Scientist: A proline set within a helix marks this site, with an isoleucine on one side and a tyrosine on the other. The target is a rhodanese domain-containing protein from Bacillota, possibly just one domain of it.

Its sequence is: MILTYINSGDFMYDDILQHIHNPQTLIIDLRDEFSFRQLHLKNAINIPGDDLKSQIPYLPHDKLLYFICDTGKTAKKMAEQCQQLGFQCQYFPHSFQSLLILKNEQYF

The starting minibinder, 91 residues long, is: HLSESQKEIVNMALDGLEMMAKMLAKMNVSGEARERIKAALETLEEYKKDVEDKGLRERYKEALRQFIKAIKADGFDTTFAEGLLNFLSSL

Here is the predicted structure of the unmutated complex.
Amino acid sequence: MILTYINSGDFMYDDILQHIHNPQTLIIDLRDEFSFRQLHLKNAINIPGDDLKSQIPYLPHDKLLYFICDTGKTAKKMAEQCQQLGFQCQYFPHSFQSLLILKNEQYF
Amino acid sequence: HLSESQKEIVNMALDGLEMMAKMLAKMNVSGEARERIKAALETLEEYKKDVEDKGLRERYKEALRQFIKAIKADGFDTTFAEGLLNFLSSL
């Protein structure tokens, strides 16, 4: 029953789980450095949102840029804006706190 | 007339291009590239004053085209600059 629910693909985390260990995805955590140092997804890099513009010319065009942030709102905005500039982008549309249900050594 | 989102994209990308161009200016580049870097930075600074000004945008786009051509000839990756040019051309 529980395994069937998880395996149905209806859960809102199904998309991000495919990306945490995918070498063709660059997970970009837009939260401030302090929040990132406290806890972050495995393999994510930290580019606080205010710093993104200085880093954007060096971001890869041949990987999927996957944005996460505190609430999902900034991640959505950055993904949509960077996509207009020719990057491949997706975003996690929910809060970082909602990821804590997945907290284990495989993901953090 | 640009939406708030479009203005934010323009401002973000201009800051990125400025950083890239300033870094290139510190490198050993051809004389042609050096002149086009200077022109790109000068027109960028004018365009930043009013990103909705179509005349300033067209002047910057022309400098950006020449910048792309010159740094590509020097062997540098132009993908970001081309993305900016394409976006500005869509406005």
């Amino acid at each position: 029953m529980i395994l069937t629910y998880i395996n149905s693909g209806d859960f809102m985390y199904d998309d991000i789980l495919q990306h945490i260990h995918n070498p063709q995805t660059l997970i970009i955590d837009l939260r401030d450095e302090f929040s990132f140092r406290q806890l972050h997804l495995k393999n994510a890099i930290n580019i606080p949102g205010d710093d993104l513009k200085s880093q954007i010319p060096y971001l890869p065009h041949d990987k999927l840029l996957y944005f996460i942030c505190d609430t999902g709102k900034t991640a959505k905005k950055m993904a949509e804006q960077c996509q207009q500039l020719g990057f491949q982008c997706q975003y996690f549309p929910h809060s970082f706190q909602s990821l804590l249900i997945l907290k284990n050594e495989q993901y953090f | 007339h640009l939406s708030e989102s479009q203005k934010e994209i323009v401002n973000m990308a201009l800051d990125g291009l400025e950083m890239m161009a300033k870094m290139l200016a510190k490198m050993n580049v051809s004389g042609e590239a050096r002149e086009r870097i200077k022109a790109a930075l000068e027109t960028l600074e004018e365009y930043k004053k009013d990103v909705e000004d179509k005349g300033l945008r067209e002047r910057y786009k022309e400098a950006l085209r020449q910048f792309i051509k010159a740094i590509k000839a020097d062997g540098f990756d132009t993908t970001f600059a081309e993305g900016l040019l394409n976006f500005l051309s869509s406005l």

How do the two meet?

Colleague: All structures and outcomes here are predictions, with no measured affinities behind them. Binder helix 1 runs from target K77, Q81, Q84 and L85 across to K53, S54, I56, P57 and Y58. Helix 4 shares part of that surface and also reaches target H61 and F87. Each variant is compared with its parent, the best design so far.

Scientist: What does M23->R do in binder helix 1?

Colleague: Computed binding goes up sharply, and this variant becomes the parent. Both side chains lie against target Y58. Arginine may suit that ring through a cation-pi interaction, or simply by being more polar, but the contacts alone do not explain the gain.

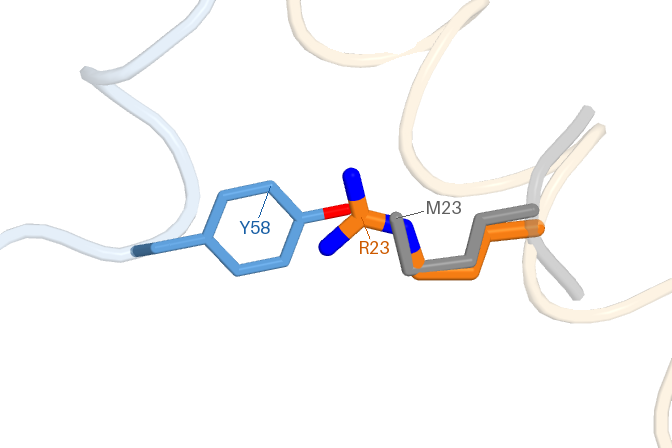
M23->R beside target Y58, with the old side chain gray, the new one orange and target residues blue. The close-ups each come from a single predicted structure, whose polar contacts are dashed; the text goes by what most predictions agree on, which may be fewer bonds.

Scientist: And A13->T + R23->Q, in the same helix?

Colleague: That pair is predicted to be strongly deleterious. In the parent, A13 rests on target L85 and R23 on target Y58, whereas the variant has no reliable bound structure. A branched threonine could crowd the leucine, or glutamine could suit the tyrosine less well.

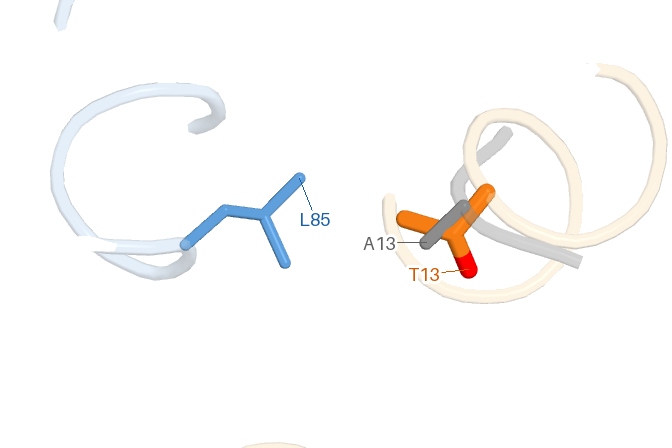
A13->T beside target L85.

Scientist: What about F80->I + F87->W in binder helix 4?

Colleague: Computed binding drops steeply. Binder F80 normally covers target I56, P57 and F87, while the binder's own F87 meets target Q84 and L85. One ring is removed and the other enlarged, and with the binder's placement uncertain, neither can be singled out.

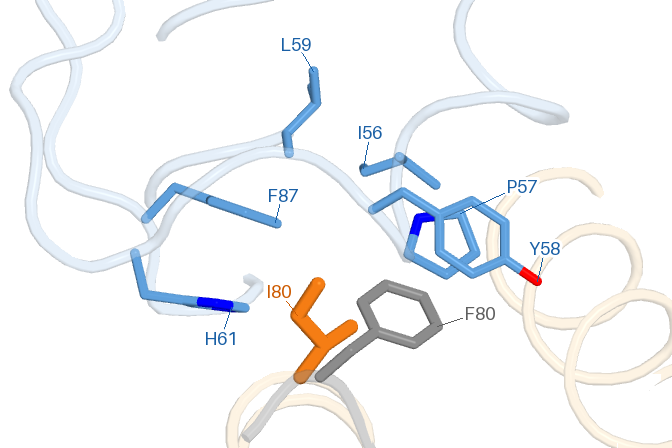
F80->I laid onto the parent's pose, near target I56, P57, H61 and F87.

Scientist: Suppose the only substitution is F80->Y.

Colleague: It is predicted to be deleterious. Tyrosine keeps the contacts with target I56, P57 and F87, though elsewhere a salt bridge between binder D15 and target K53 disappears. The hydroxyl probably offers little to this nonpolar patch.

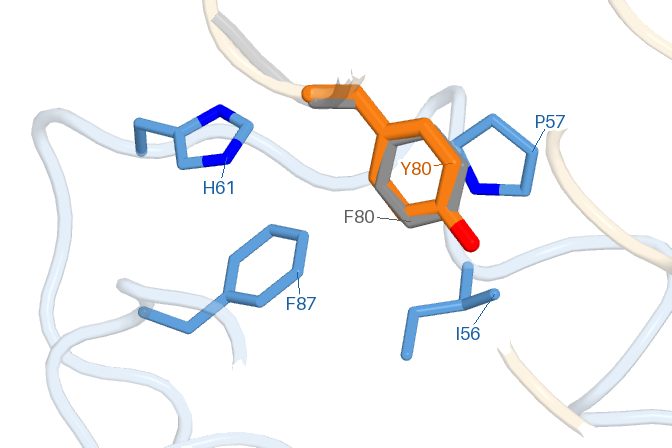
F80->Y among target I56, P57, H61 and F87.

Scientist: How does M20->T + G83->Y fare, with one substitution in each contacting helix?

Colleague: Computed binding goes down a long way, and no dependable pose emerges. The parent's M20 leans on target P57, and its G83 only grazes target L85. Threonine may be too short to reach, or tyrosine too large to fit.

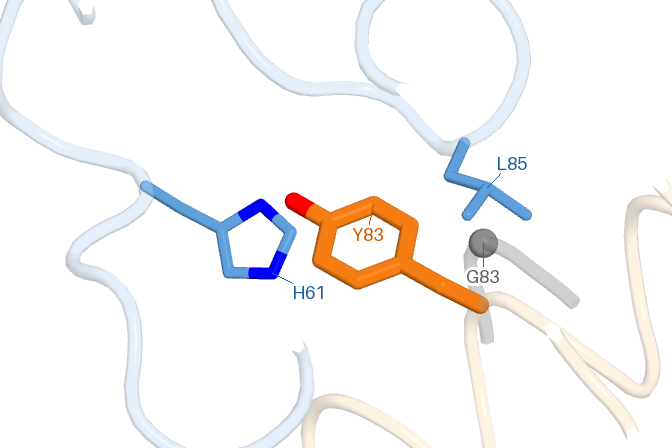
G83->Y near target H61 and L85.

Scientist: What happens with I9->T, early in helix 1?

Colleague: This is predicted to be beneficial, so T9 joins R23 in the parent. Like isoleucine, threonine sits against target Q81, Q84 and L85, and it adds a hydrogen bond to Q84. With both a methyl and a hydroxyl, it plausibly matches a surface that mixes leucine and glutamines.

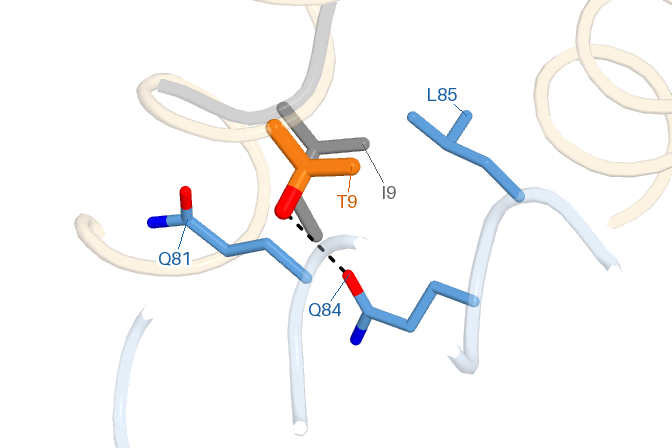
I9->T with target Q81, Q84 and L85.

Scientist: And A13->L + D15->L, further along that helix?

Colleague: Computed binding falls heavily, leaving no trustworthy complex to inspect. Leucine cannot make the salt bridge that binder D15 forms with target K53, and at position 13 it adds bulk where alanine already touches target L85. Either could be responsible.

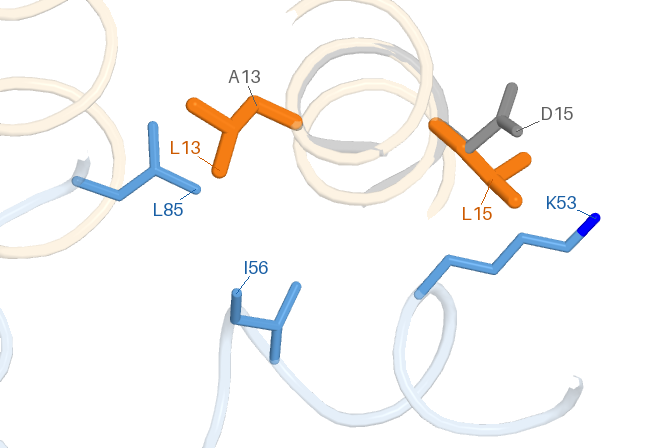
A13->L + D15->L laid onto the parent's pose, with target K53, I56 and L85.

Scientist: What is the prediction for A13->R + F80->I?

Colleague: Strongly deleterious, again without a reliable pose. A long, charged side chain replaces the methyl next to target L85, and the ring over target I56 and P57 is gone. Both are plausible costs, but the pair does not separate them.

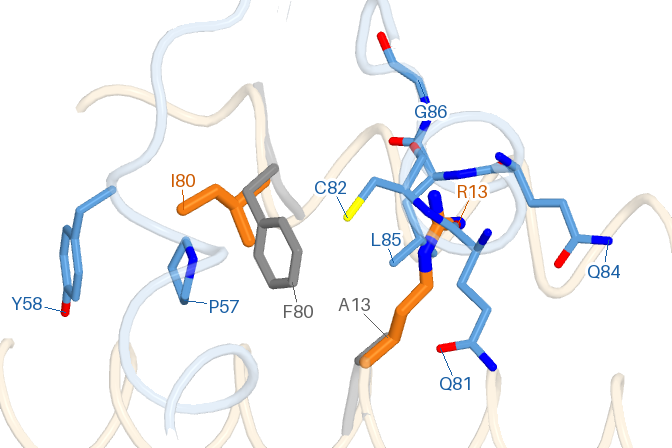
A13->R + F80->I laid onto the parent's pose, near target P57, Y58, Q81 and L85.

Scientist: How about the neighbouring pair M12->L + A13->G?

Colleague: Computed binding goes up, and both substitutions pass into the parent. L12 keeps methionine's contacts with target K53, I56 and Q81 and also reaches L85, which G13 now only brushes. Leucine seems to take over the packing that alanine supplied, although the credit belongs to the pair.

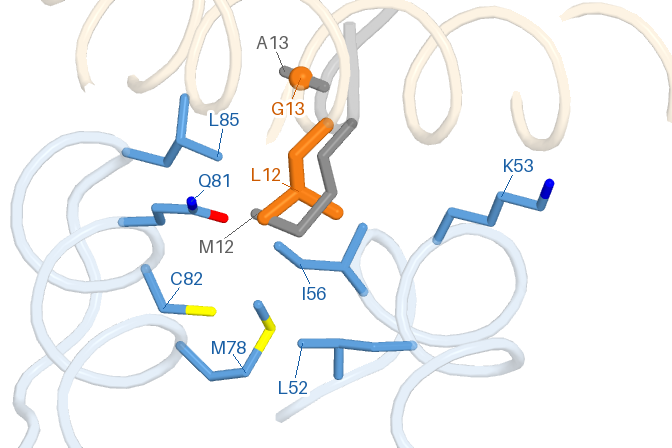
M12->L + A13->G with target K53, I56, Q81 and L85.

Scientist: Back on helix 4, what does F80->L give?

Colleague: A large fall in computed binding. Leucine still touches target I56, P57 and F87, so the partners themselves do not account for it. Presumably the broad, flat ring fills this patch in a way that a smaller aliphatic group cannot.

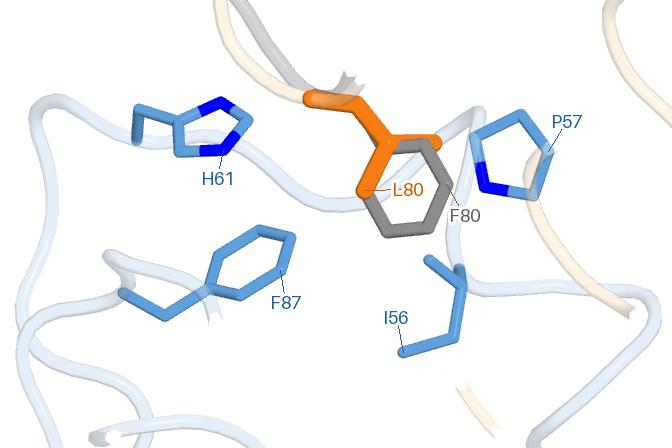
F80->L among target I56, P57, H61 and F87.

Scientist: And E8->Q + R23->W, toward opposite ends of helix 1?

Colleague: Together they are predicted to be deleterious. Q8 preserves the hydrogen bond to target Q81, but W23 scarcely reaches target Y58, where arginine made good contact. That points toward the tryptophan, though losing the charge at position 8 could contribute.

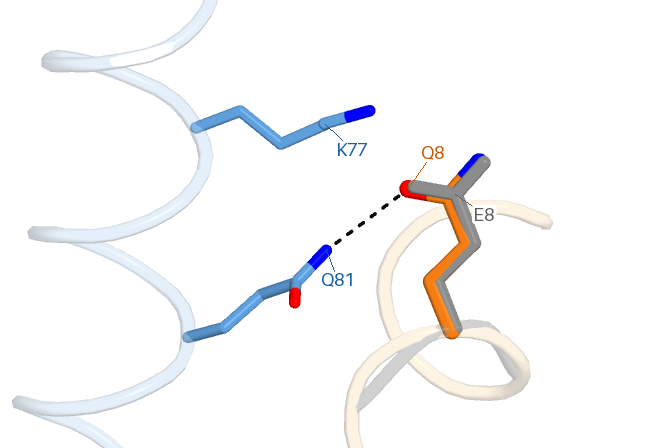
E8->Q near target K77 and Q81.

Scientist: What comes of M19->Y + G83->H?

Colleague: Computed binding holds about level, so the parent stays. Y19 keeps methionine's contact with target S54 and adds K53, while H83 meets target H61, L85 and G86, where glycine offered very little. Binder R23 loses target Y58, however, so gains and losses may cancel.

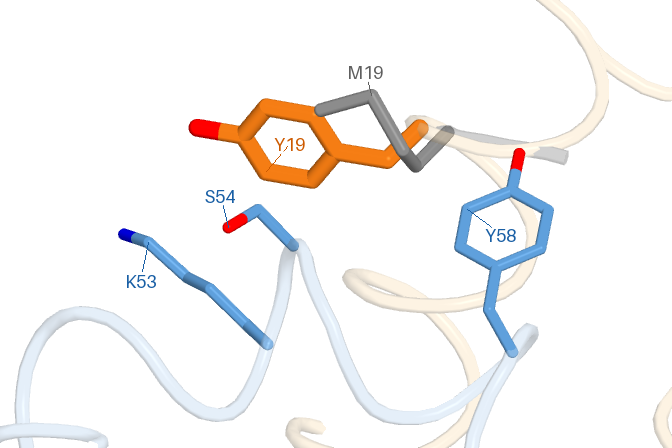
M19->Y with target K53, S54 and Y58.

Scientist: In the middle of helix 1, what about G16->S?

Colleague: It is predicted to be neutral and is not kept. Glycine lies just within reach of target K53, I56 and P57. Serine hydrogen bonds to the K53 backbone and rests on P57, while binder D15 gains a salt bridge to that lysine and binder M19 also contacts it. The extra contacts bring no clear advantage.

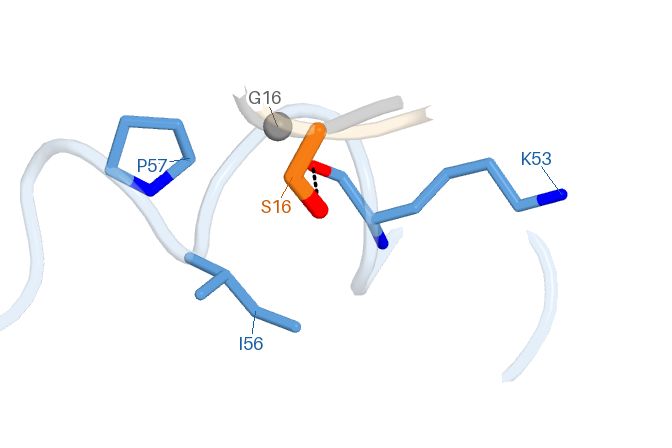
G16->S beside target K53, I56 and P57.

Scientist: How does R23->H compare with the parent?

Colleague: Computed binding is essentially unchanged, and arginine stays. Histidine trades packing against target Y58 for a hydrogen bond to it. Since histidine is usually uncharged, this suggests that a full positive charge is not required here.

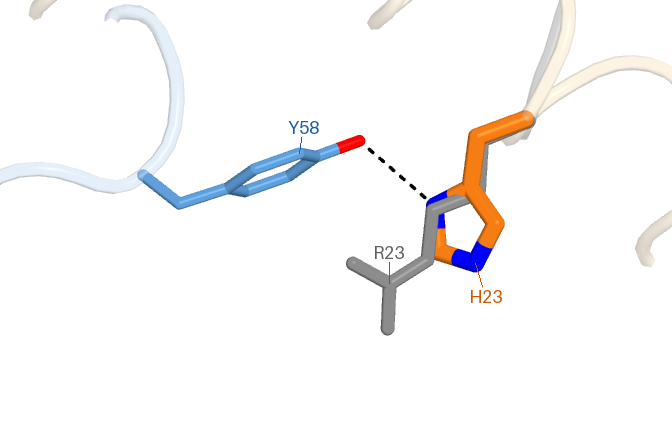
R23->H beside target Y58.

Scientist: What does F80->Y do in the present parent?

Colleague: Here it is predicted to be neutral, and phenylalanine is retained. Either ring contacts target I56, P57 and F87, and this time no salt bridge is lost elsewhere. The parent now carries T9, L12 and G13, so the cost of the hydroxyl appears to depend on the background.

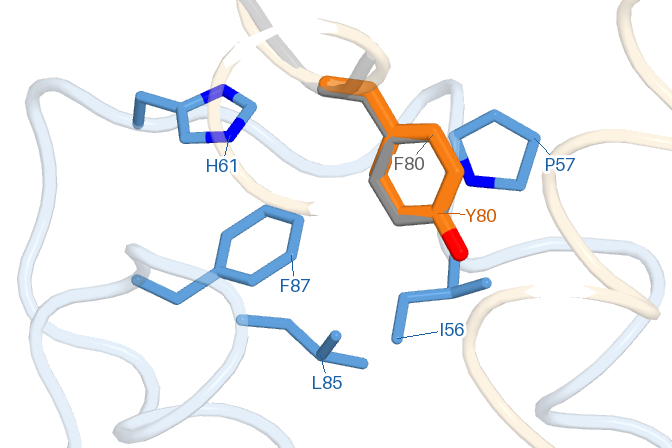
F80->Y with target I56, P57, H61, L85 and F87.

Scientist: And G16->Y?

Colleague: Computed binding plunges, and the binder can no longer be placed with confidence. Glycine faces target K53, I56 and P57 across what is probably too narrow a gap for an aromatic ring.

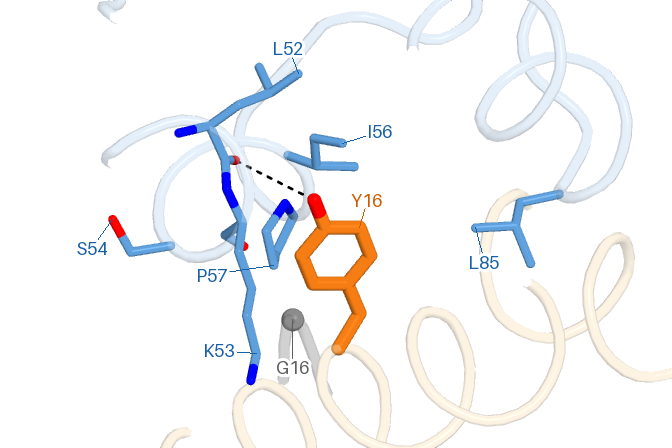
G16->Y near target K53, S54, I56 and P57.

Scientist: What about G16->I at the same spot?

Colleague: That is predicted to be deleterious. Isoleucine makes fuller contact with target I56 and P57, binder E8 and D15 gain salt bridges to target K77 and K53 respectively, and binder M19 reaches K53 too. Yet binder F80 loses target P57, and E8 loses its hydrogen bond to target Q81. The added bulk may shift the binder across the site.

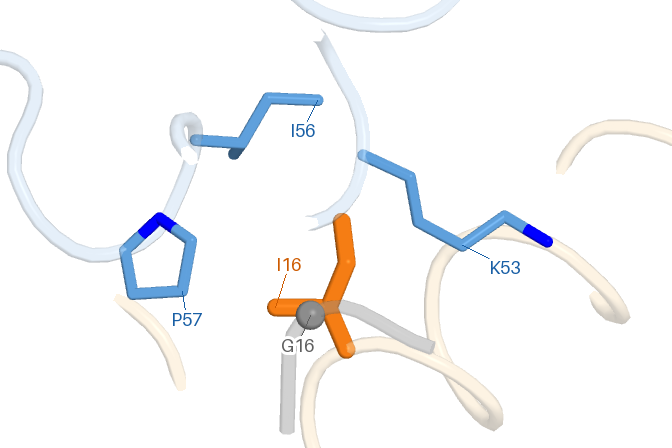
G16->I beside target K53, I56 and P57.

Scientist: What is the effect of E8->A?

Colleague: Computed binding hardly moves, and the parent keeps E8. Alanine gives up the hydrogen bond to target Q81 and only skims that residue, so the bond appears to contribute little.

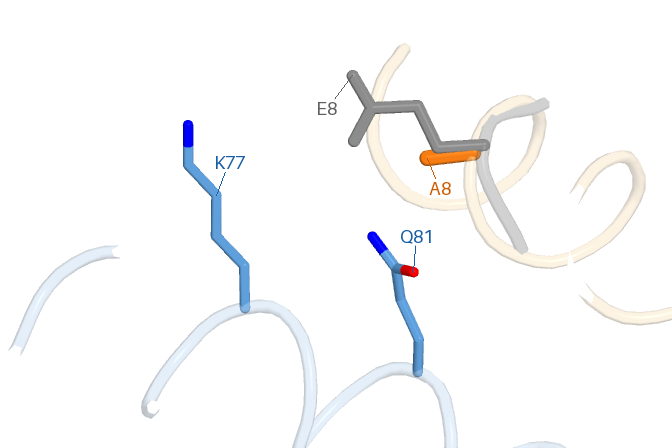
E8->A near target K77 and Q81.

Scientist: Which design ranks highest overall?

Colleague: The one carrying I9->T + M12->L + A13->G + M23->R. Its computed binding is far above that of the start, and its interface is predicted with confidence.

Its sequence is: HLSESQKETVNLGLDGLEMMAKRLAKMNVSGEARERIKAALETLEEYKKDVEDKGLRERYKEALRQFIKAIKADGFDTTFAEGLLNFLSSL

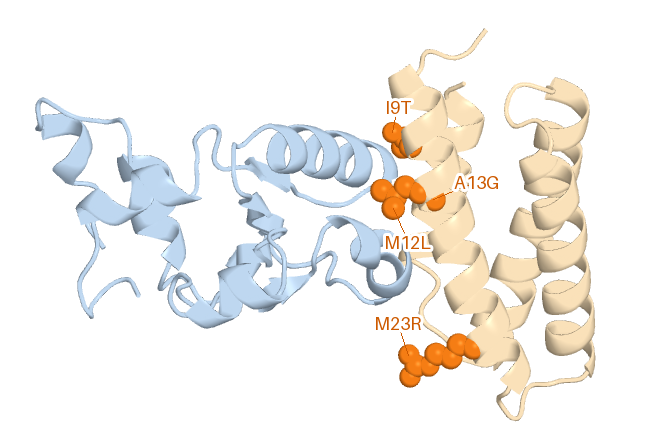
The whole final complex, with the target pale blue, the binder pale orange and side chains that differ from the start as orange spheres.

Scientist: So what does this target want from a binder?

Colleague: The predictions favor a nonpolar centre with polar residues at its edges. Phenylalanine at binder position 80 covers target I56, P57 and F87, and leucine at 12, paired with glycine at 13, spans target I56 and L85. At the edges they favor threonine at 9 for target Q84, and arginine or histidine at 23 for target Y58. Binder D15, M19, M20, T79 and F87 complete the surface, though none is varied alone, and position 8 tolerates alanine.

They also favor keeping binder position 16 as small as glycine or serine, and avoiding an aliphatic side chain at 80, where even tyrosine is neutral at best. Enlarging position 13 looks risky, though that evidence comes only from paired substitutions. Added contacts are not enough to raise computed binding, especially when existing ones are lost in exchange.